Researcher: The target is a thioesterase from Acidimicrobiales, with this sequence: MAHHAQVRIRYGEVDPQGVVFNAHYLAYIDDVFDNWLRELTPRLEDLGWEIMLKAAFIEWHGPAGVGDVLDVTVEVVRWGTTSLDVEFDLSVGDRQVMTAKVTYVGVTIGEHRPIPPPDEVRAHLSA

The starting design is a 65-residue minibinder: MKFSDEMREQFLKMAEEMAEEASEKLKKFGLYDKDGSPYRVELEAEFDEDENGDDVFKIKITVYR

Folding the sequences together gives this model.
């Protein structure tokens, strides 16, 4: 099931030419996914589970700029035993800005040992 | 769309910043492999064209334990 969110580009996030060309895009997708997870519970940490980046394939088709609102679509496209692949699509209207396929590994808090996702997390992200 | 030389330079700078940021996250969490070396982040970047002839900037990030 795809999740939808919007991110407004703020004046302080653009370069002198009024566009975003920096690591803000990673922050946008991290924030969107974290907010989606926290819709299940605001204290995600109480589940004893957190995600870590394992791999990402990212494509940029063009920048976004001041006044743009990024429409973000997020969907889990693969569940492994301890990992998951999440696809992100960022656009402004019909104009594609960025796409990403990110592989995360679920790990224990503190020790960061790979573990399967809690059933409620899997159910939430699959609804 | 076609990327200008300035846009290409900014995309390459962005790739460097992403590699640094990923490395800093691993250091912050104190993640090391069995021999005491920190986790390694590998980043590959390339310019390409999509099927419409429009420019695309591609990044692949891999984290090794």
């Amino acid at each position: 099931m795809a999740h939808h969110a919007q991110v407004r580009i703020r004046y302080g996030e653009v370069d002198p030419q009024g566009v975003v060309f920096n690591a803000h895009y990673l922050a946008y997708i991290d924030d969107v996914f974290d907010n989606w997870l926290r819709e299940l519970t605001p204290r995600l940490e109480d589940l004893g589970w957190e995600i870590m980046l394992k791999a990402a394939f990212i494509e940029w088709h063009g920048p976004a700029g001041v006044g743009d609102v990024l429409d973000v679509t997020v969907e889990v496209v693969r569940w492994g035993t301890t990992s998951l692949d999440v696809e992100f699509d960022l656009s402004v209207g019909d104009r594609q800005v960025m796409t990403a396929k990110v592989t995360y590994v679920g790990v224990t808090i503190g020790e960061h040992r790979p573990i399967p996702p809690p059933d409620e997390v899997r159910a939430h992200l699959s609804a | 769309m076609k990327f200008s030389d300035e846009m290409r330079e900014q995309f390459l700078k962005m790739a460097e910043e992403m590699a640094e940021e990923a490395s800093e996250k691993l250091k912050k969490f104190g993640l090391y492999d069995k021999d005491g070396s920190p986790y390694r982040v590998e980043l590959e970047a390339e310019f390409d064209e999509d099927e419409n002839g429009d420019d695309v900037f591609k990044i692949k990030i891999t984290v090794y334990r």

Where does it sit?

Modeller: Along the edge of a target strand and the neighbouring helices and loops. The binder's second strand pairs with that edge, and its helix lies alongside. Every structure and outcome here is computed rather than measured.

Researcher: Is the mutant with p.Met14Phe, p.Glu21Ala and p.Asp55Glu predicted to improve binding?

Modeller: No, it is a predicted regression, so the start remains the running best. In the binder's helix, Met14 touches target Phe21, Asn22, Tyr25 and Trp60. Phenylalanine keeps only Asn22 and Trp60, and nearby helix residues also lose target Phe21. A rigid ring may fit less well than flexible methionine, though the edits are not separated.

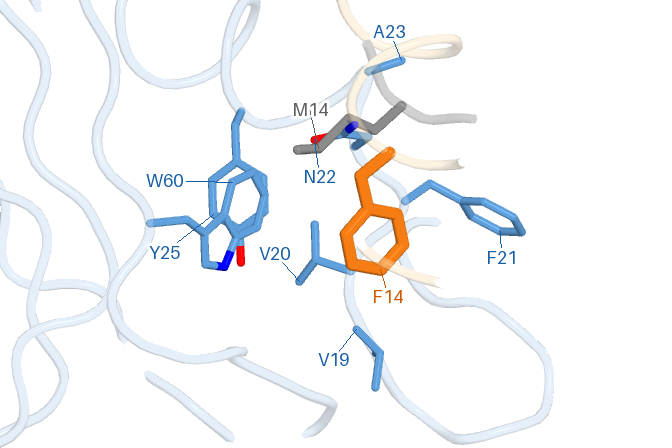
The p.Met14Phe edit beside target Phe21, Asn22, Tyr25 and Trp60, with the old side chain gray, the new one orange and target residues blue. Dashes in these pictures mark polar contacts in a single prediction; the text follows the consensus of the predictions, so the two can differ.

Researcher: What do p.Met14Phe and p.Ile61Val do to predicted binding?

Modeller: They impair it in the model. Binder Val61 keeps the strand's backbone hydrogen bond to target Ala56. Binder Phe14 trades target Tyr25 for Ala23, while binder Met18 loses target Trp60, again suggesting that the ring disturbs the helix's fit.

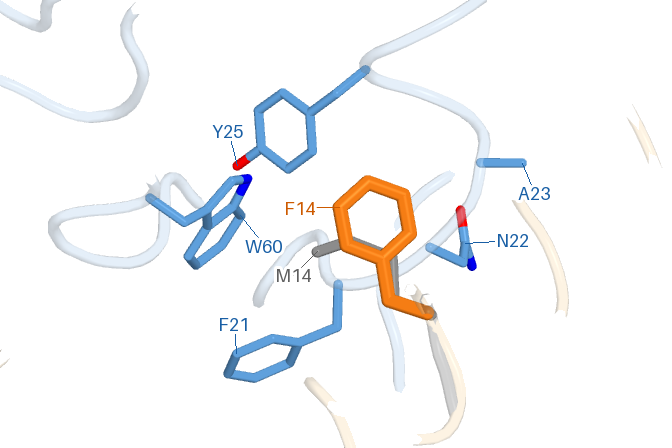
The p.Met14Phe edit among target Phe21, Asn22, Ala23, Tyr25 and Trp60.

Researcher: Are p.Glu6Leu, p.Glu17Pro, p.Glu21Asn and p.Ile59Val expected to weaken binding?

Modeller: Yes, predicted binding is far weaker, and the binder cannot be placed reliably. The replaced helix glutamates only graze the target, but a mid-helix proline could distort the backbone. On the strand, valine might cover target Trp60 less well than isoleucine.

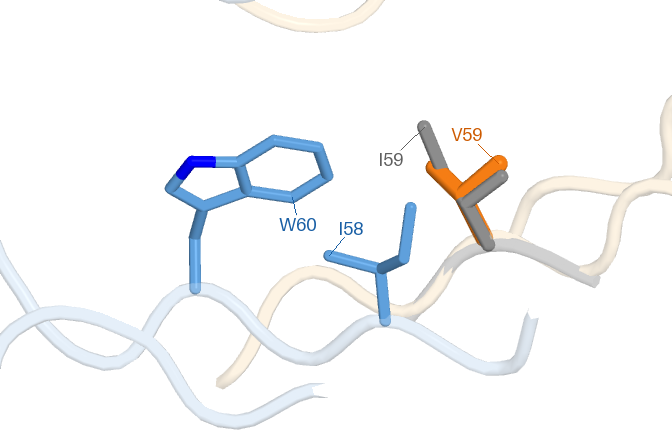
The p.Ile59Val edit near target Ile58 and Trp60.

Researcher: Do p.Phe11Tyr and p.Ile59Leu bring a predicted improvement?

Modeller: Yes, computed binding improves, and this becomes the running best. In the helix, Tyr11 still rests against target Phe21 and Trp60. On the strand, Leu59 keeps its backbone bond to target Ile58 and its contact with Trp60. These conservative edits may refine the fit, but the contacts hardly explain the gain.

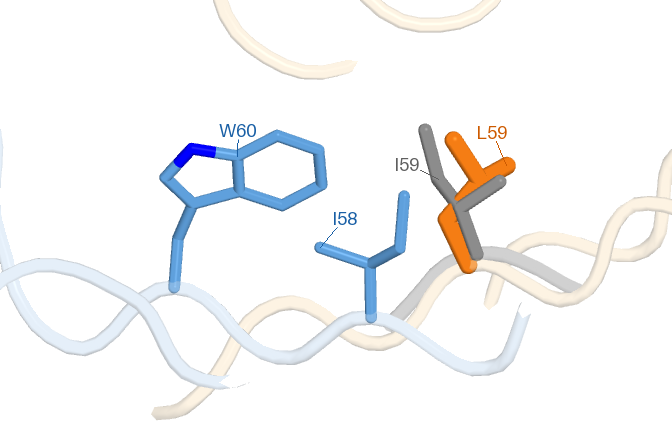
The p.Ile59Leu edit near target Ile58 and Trp60.

Researcher: Explain the modelled effect of p.Glu17Ala, p.Glu21Pro and p.Lys60Leu.

Modeller: They leave predicted binding about unchanged and are not kept. The binder shifts: its strand gains packing, including Leu60 against target Phe57, while its helix loses contacts with target Phe21 and Ala23, perhaps because of the proline. The gains and losses may cancel.

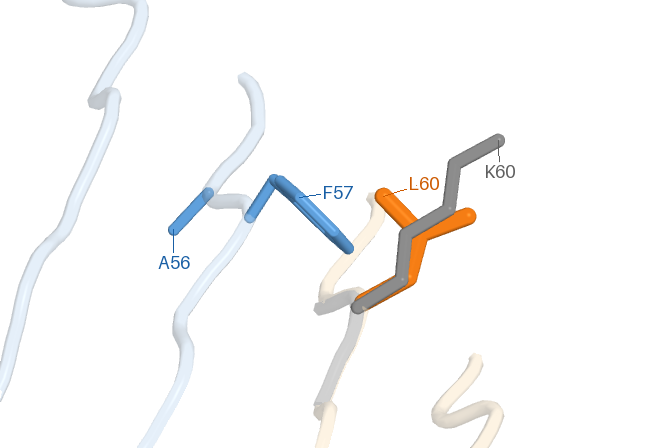
The p.Lys60Leu edit beside target Ala56 and Phe57.

Researcher: Do p.Phe3Ala, p.Tyr11Arg, p.Glu21Gly and p.Phe57Tyr weaken predicted binding?

Modeller: Yes, the computed loss is large, with no dependable placement. Binder Phe3, in a loop, had touched target His61, while binder Tyr11 and Phe57 both met target Trp60. Altering these aromatics and putting glycine in the helix could harm both packing and fold.

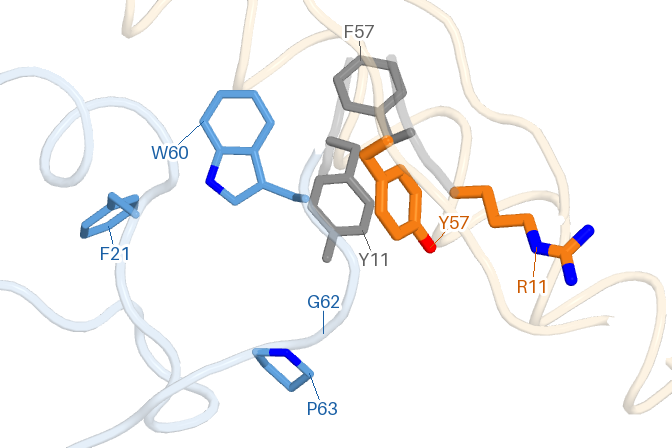
The p.Phe57Tyr and p.Tyr11Arg edits with target Phe21, Trp60 and Pro63.

Researcher: Is the mutant with p.Gln10Arg and p.Lys58Gln a predicted improvement?

Modeller: No, modelled binding is neither better nor worse, so the running best stands. From the helix, Arg10 adds a salt bridge to target Asp15 and a hydrogen bond to target Gln17. From the strand, Gln58 bonds to target Glu59. Binder Met7 loses target Phe21, however, and new polar bonds may only repay the cost of displacing water.

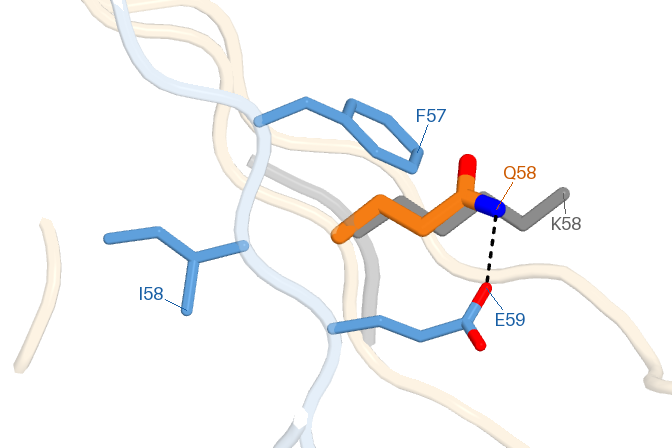
The p.Lys58Gln edit beside target Phe57, Ile58 and Glu59.

Researcher: What happens to predicted binding with p.Tyr11Lys, p.Met14Ile, p.Leu31Ile and p.Lys58Pro?

Modeller: It is severely impaired in the model, and no trustworthy arrangement emerges. Lysine puts a charge where binder Tyr11 met target Phe21 and Trp60, and proline may bend the pairing strand. Either could contribute, as could the branched isoleucines in the helix.

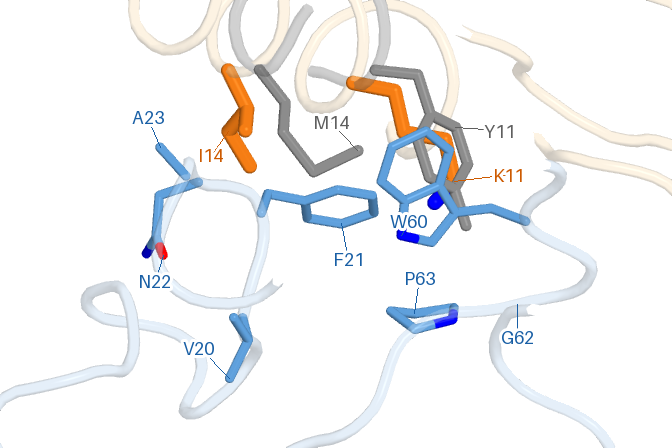
The p.Met14Ile and p.Tyr11Lys edits near target Phe21, Asn22 and Trp60, with the mutant laid onto the earlier design's pose.

Researcher: Are p.Met18Ile, p.Phe29Arg and p.Lys60Arg expected to weaken binding?

Modeller: No, they strengthen predicted binding and join the running best. In the helix, Ile18 retains target Ala23, Leu26 and Trp60, while Arg29 exchanges phenylalanine's contacts with target His112 for a hydrogen bond to the backbone of target Ile51. On the strand, Arg60 lies against target Phe57, as arginine's flat end often does with rings. No single edit can take the credit.

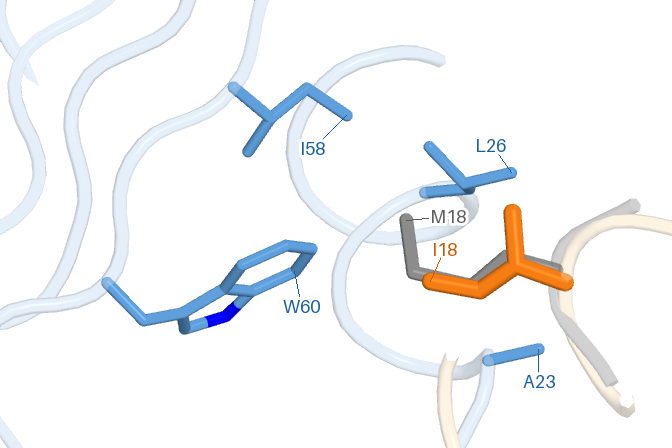
The p.Met18Ile edit among target Ala23, Leu26, Ile58 and Trp60.

Researcher: Do p.Tyr11Met, p.Leu59His, p.Ile61Ser and p.Thr62Ile improve modelled binding?

Modeller: No, they bring a large predicted regression. Binder positions 11, 18 and 59 all lose target Trp60, and binder Ser61 gives up packing against target Ala56. The edited strand keeps its backbone bonds, which suggests that pairing needs hydrophobic side chains to support it.

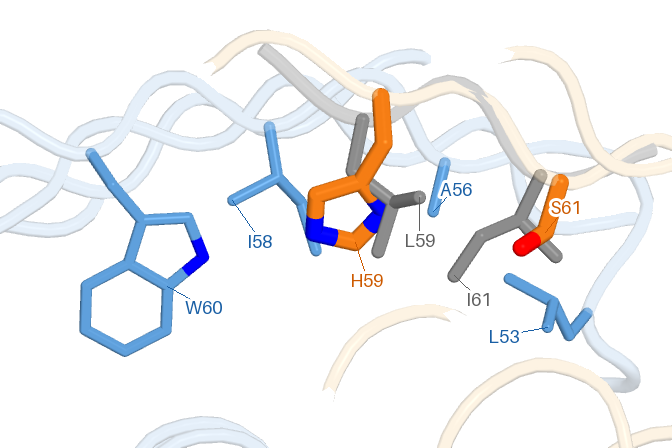
The p.Leu59His and p.Ile61Ser edits along target Leu53, Ala56, Ile58 and Trp60.

Researcher: Explain what p.Tyr11Ile, p.Arg29Ile and p.Val63Gln do.

Modeller: They impair predicted binding. Binder Ile11 reaches target Phe21 but not Trp60, and binder Ile29 touches target Met52 instead of bonding to Ile51. On the strand, Gln63 loses valine's packing and its backbone bond to target Lys54. Any of these losses could matter.

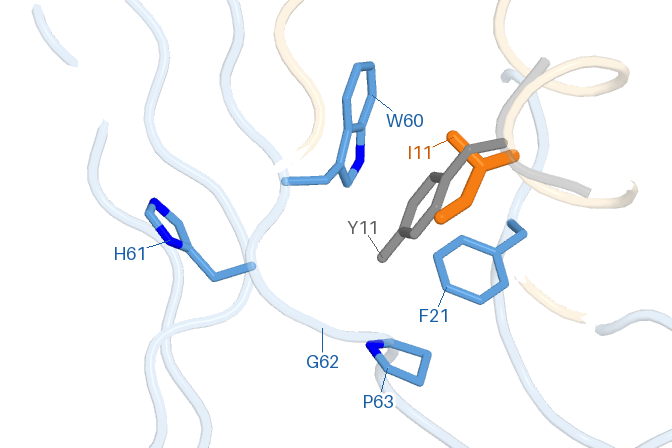
The p.Tyr11Ile edit near target Phe21, Trp60 and Pro63.

Researcher: Do p.Glu21Asp and p.Phe57Leu weaken computed binding?

Modeller: Yes, the prediction is weaker. Binder Asp21 still touches target Ala23, and binder Leu57 keeps both backbone bonding and packing with target Trp60, so the contacts offer no clear reason. Leucine may cover less surface, and aspartate generally suits helices less well.

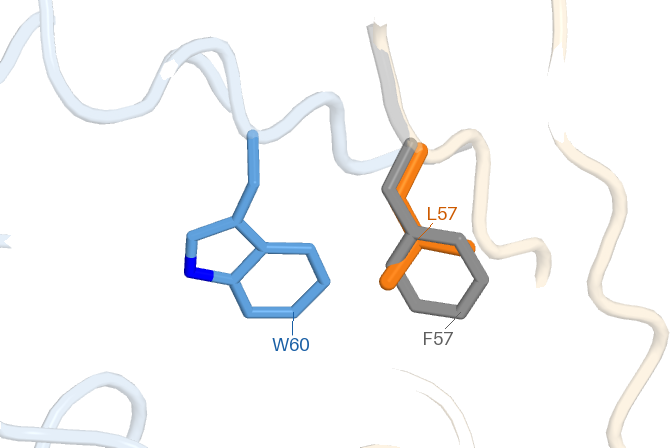
The p.Phe57Leu edit beside target Trp60.

Researcher: Does combining p.Phe3Thr, p.Ile18Trp, p.Leu59Ala and p.Arg65Tyr give a predicted improvement?

Modeller: No, a large regression in modelled binding. Binder Trp18 reaches target Ile58 and Met98, and the terminal Tyr65 meets target Met52 and Lys54. Yet binder positions 18 and 59 lose target Trp60, position 3 loses target His61, and several helix residues leave target Phe21. The bulky tryptophan may displace the helix.

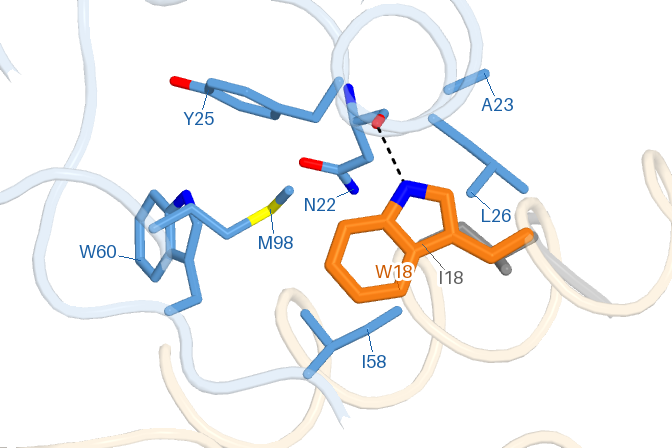
The p.Ile18Trp edit among target Asn22, Leu26, Ile58, Trp60 and Met98.

Researcher: What is the modelled effect of p.Gln10Arg, p.Glu17Gln, p.Ala22Leu and p.Glu42Lys?

Modeller: They enhance predicted binding and are carried forward. Binder Arg10 turns a hydrogen bond with target Asp15 into a salt bridge and also bonds to target Gln17. Further along the helix, Leu22 reaches target Leu26 and Leu53, which alanine did not. Binder Gln17 only brushes the target, and Lys42, on the first strand, makes no lasting contact. Arg10 also appears in a neutral mutant, so the added hydrophobic packing is a plausible but unproven cause.

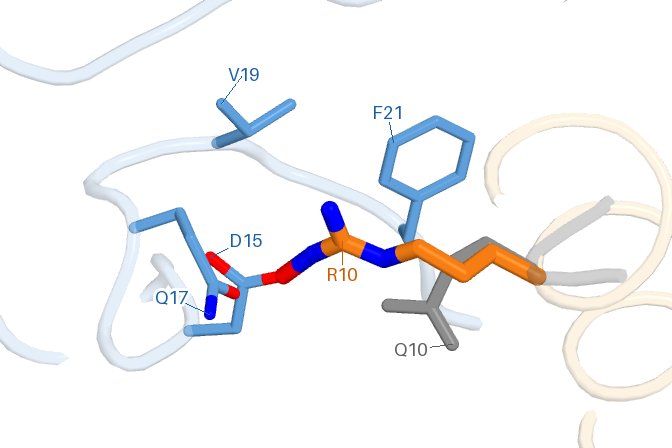
The p.Gln10Arg edit with target Asp15, Gln17, Val19 and Phe21.

Researcher: Are p.Met7Gln, p.Arg29Tyr, p.Tyr39Ile and p.Leu59Ile predicted to weaken binding?

Modeller: Yes, computed binding falls. In the helix, Gln7 loses packing with target Phe21 and Pro63, and Tyr29 loses arginine's salt bridge to target Glu50 and bond to Ile51. Binder loop position 39 leaves target Met52. Binder Ile59 keeps its contacts and adds packing with target Ile58, so the other edits look likelier causes.

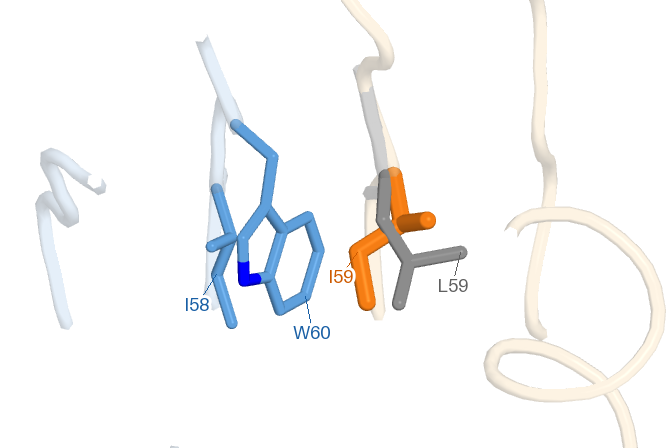
The p.Leu59Ile edit near target Ile58 and Trp60.

Researcher: Do p.Met14Ser, p.Leu22Tyr, p.Lys58Phe and p.Thr62Ile improve predicted binding?

Modeller: No, the model shows a large regression. Binder Ser14 hydrogen-bonds to target Asn22 but loses Phe21, Tyr25 and Trp60, and its helix neighbours lose aromatic contacts too. Binder Tyr22 keeps leucine's partners, while binder Phe58 loses target Glu59. Serine is probably too small and polar to replace methionine.

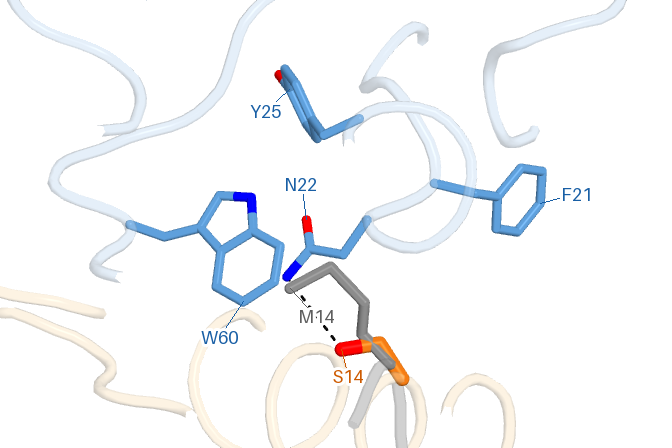
The p.Met14Ser edit among target Phe21, Asn22, Tyr25 and Trp60.

Researcher: Explain what p.Leu31Glu, p.Asp33Ser, p.Lys34Ser and p.Ala45Thr do.

Modeller: They enhance predicted binding, giving a new running best. Glu31, late in the helix, gives up target Met52 and His112. In the following loop, however, Ser33 now touches target His112, and Ser34 forms a backbone bond with target Gly110. Binder Gln17 also bonds to the backbone of target Ala23, while Thr45 on the first strand stays out of contact. Smaller side chains may let the loop settle closer.

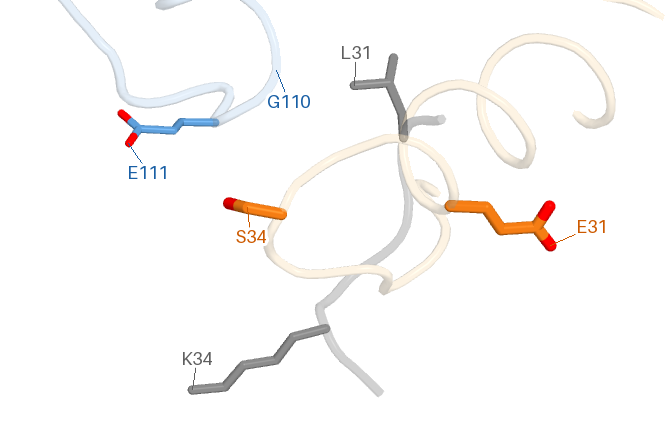
The p.Leu31Glu and p.Lys34Ser edits near target Gly110 and Glu111, with the old binder laid onto the new pose.

Researcher: Do p.Ser34Asp, p.Tyr39Asn, p.Phe57His and p.Lys58Arg weaken modelled binding?

Modeller: Yes, the predicted loss is large. Binder Asp34 loses target Gly110, and binder Asn39 loses target Met52 and His112. On the strand, His57 keeps its backbone bond to target Trp60 but not the packing. A new salt bridge from binder Arg58 to target Glu59 apparently cannot compensate.

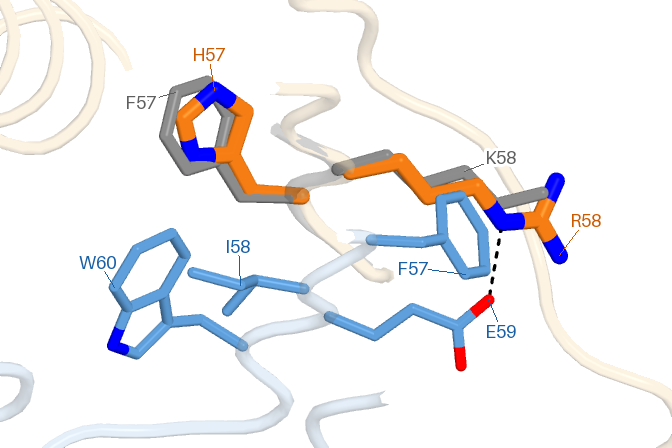
The p.Lys58Arg and p.Phe57His edits along target Phe57, Ile58, Glu59 and Trp60.

Researcher: Is the mutant with p.Ser37Ile, p.Asp48Val and p.Lys58Gln a predicted improvement?

Modeller: No, computed binding is about the same, and the edits are not kept. Binder positions 37, in a loop, and 48, on the first strand, remain off the interface. Binder Gln58 again bonds to target Glu59, perhaps offset by binder Arg29 losing its bond to target Ile51.

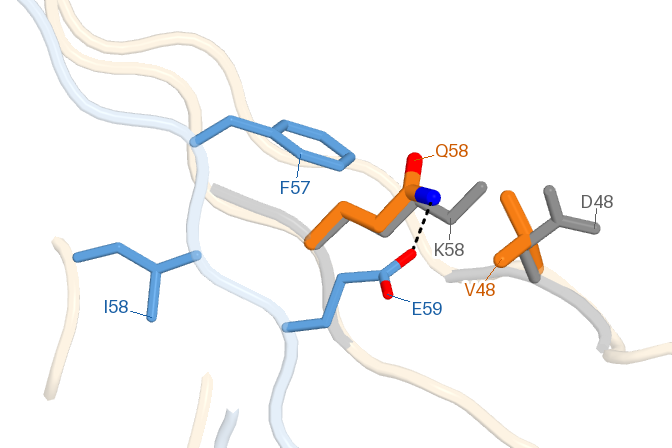
The p.Lys58Gln and p.Asp48Val edits, shown with target Phe57, Ile58 and Glu59.

Researcher: Which design is best overall?

Modeller: The one carrying p.Gln10Arg, p.Phe11Tyr, p.Glu17Gln, p.Met18Ile, p.Ala22Leu, p.Phe29Arg, p.Leu31Glu, p.Asp33Ser, p.Lys34Ser, p.Glu42Lys, p.Ala45Thr, p.Ile59Leu and p.Lys60Arg. Its predicted binding is far better than the start's, and its interface is modelled with confidence. Its sequence is: MKFSDEMRERYLKMAEQIAEELSEKLKKRGEYSSDGSPYRVKLETEFDEDENGDDVFKLRITVYR

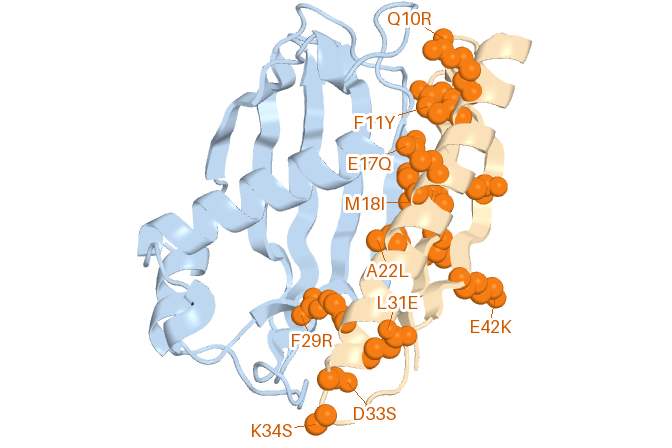
The whole final complex, with the target pale blue, the binder pale orange and side chains that differ from the start as orange spheres.

Researcher: What does this target want from a binder?

Modeller: The predictions favor a strand whose positions 57, 59, 61 and 63 pair with the backbone of target Trp60, Ile58, Ala56 and Lys54 while carrying hydrophobic side chains, here phenylalanine, leucine, isoleucine and valine. Beside it they favor a helix covering target Phe21, Trp60 and the nearby leucines, with an aromatic at 11, methionines at 7 and 14, and aliphatic side chains at 18 and 22.

Around that core, the favored design sets binder Arg10, Lys25 and Arg29 against target Asp15, Asp30 and Glu50. Small loop residues at binder 33 and 34 approach target His112 and Gly110, and binder Tyr39 covers target Met52.

Because the edits come in groups, these preferences are inferences. The predictions argue against small, polar or charged replacements in the hydrophobic core, a ring at binder 14 or 18, and proline in the pairing strand. Extra polar bonds do not appear to make up for lost packing around target Trp60.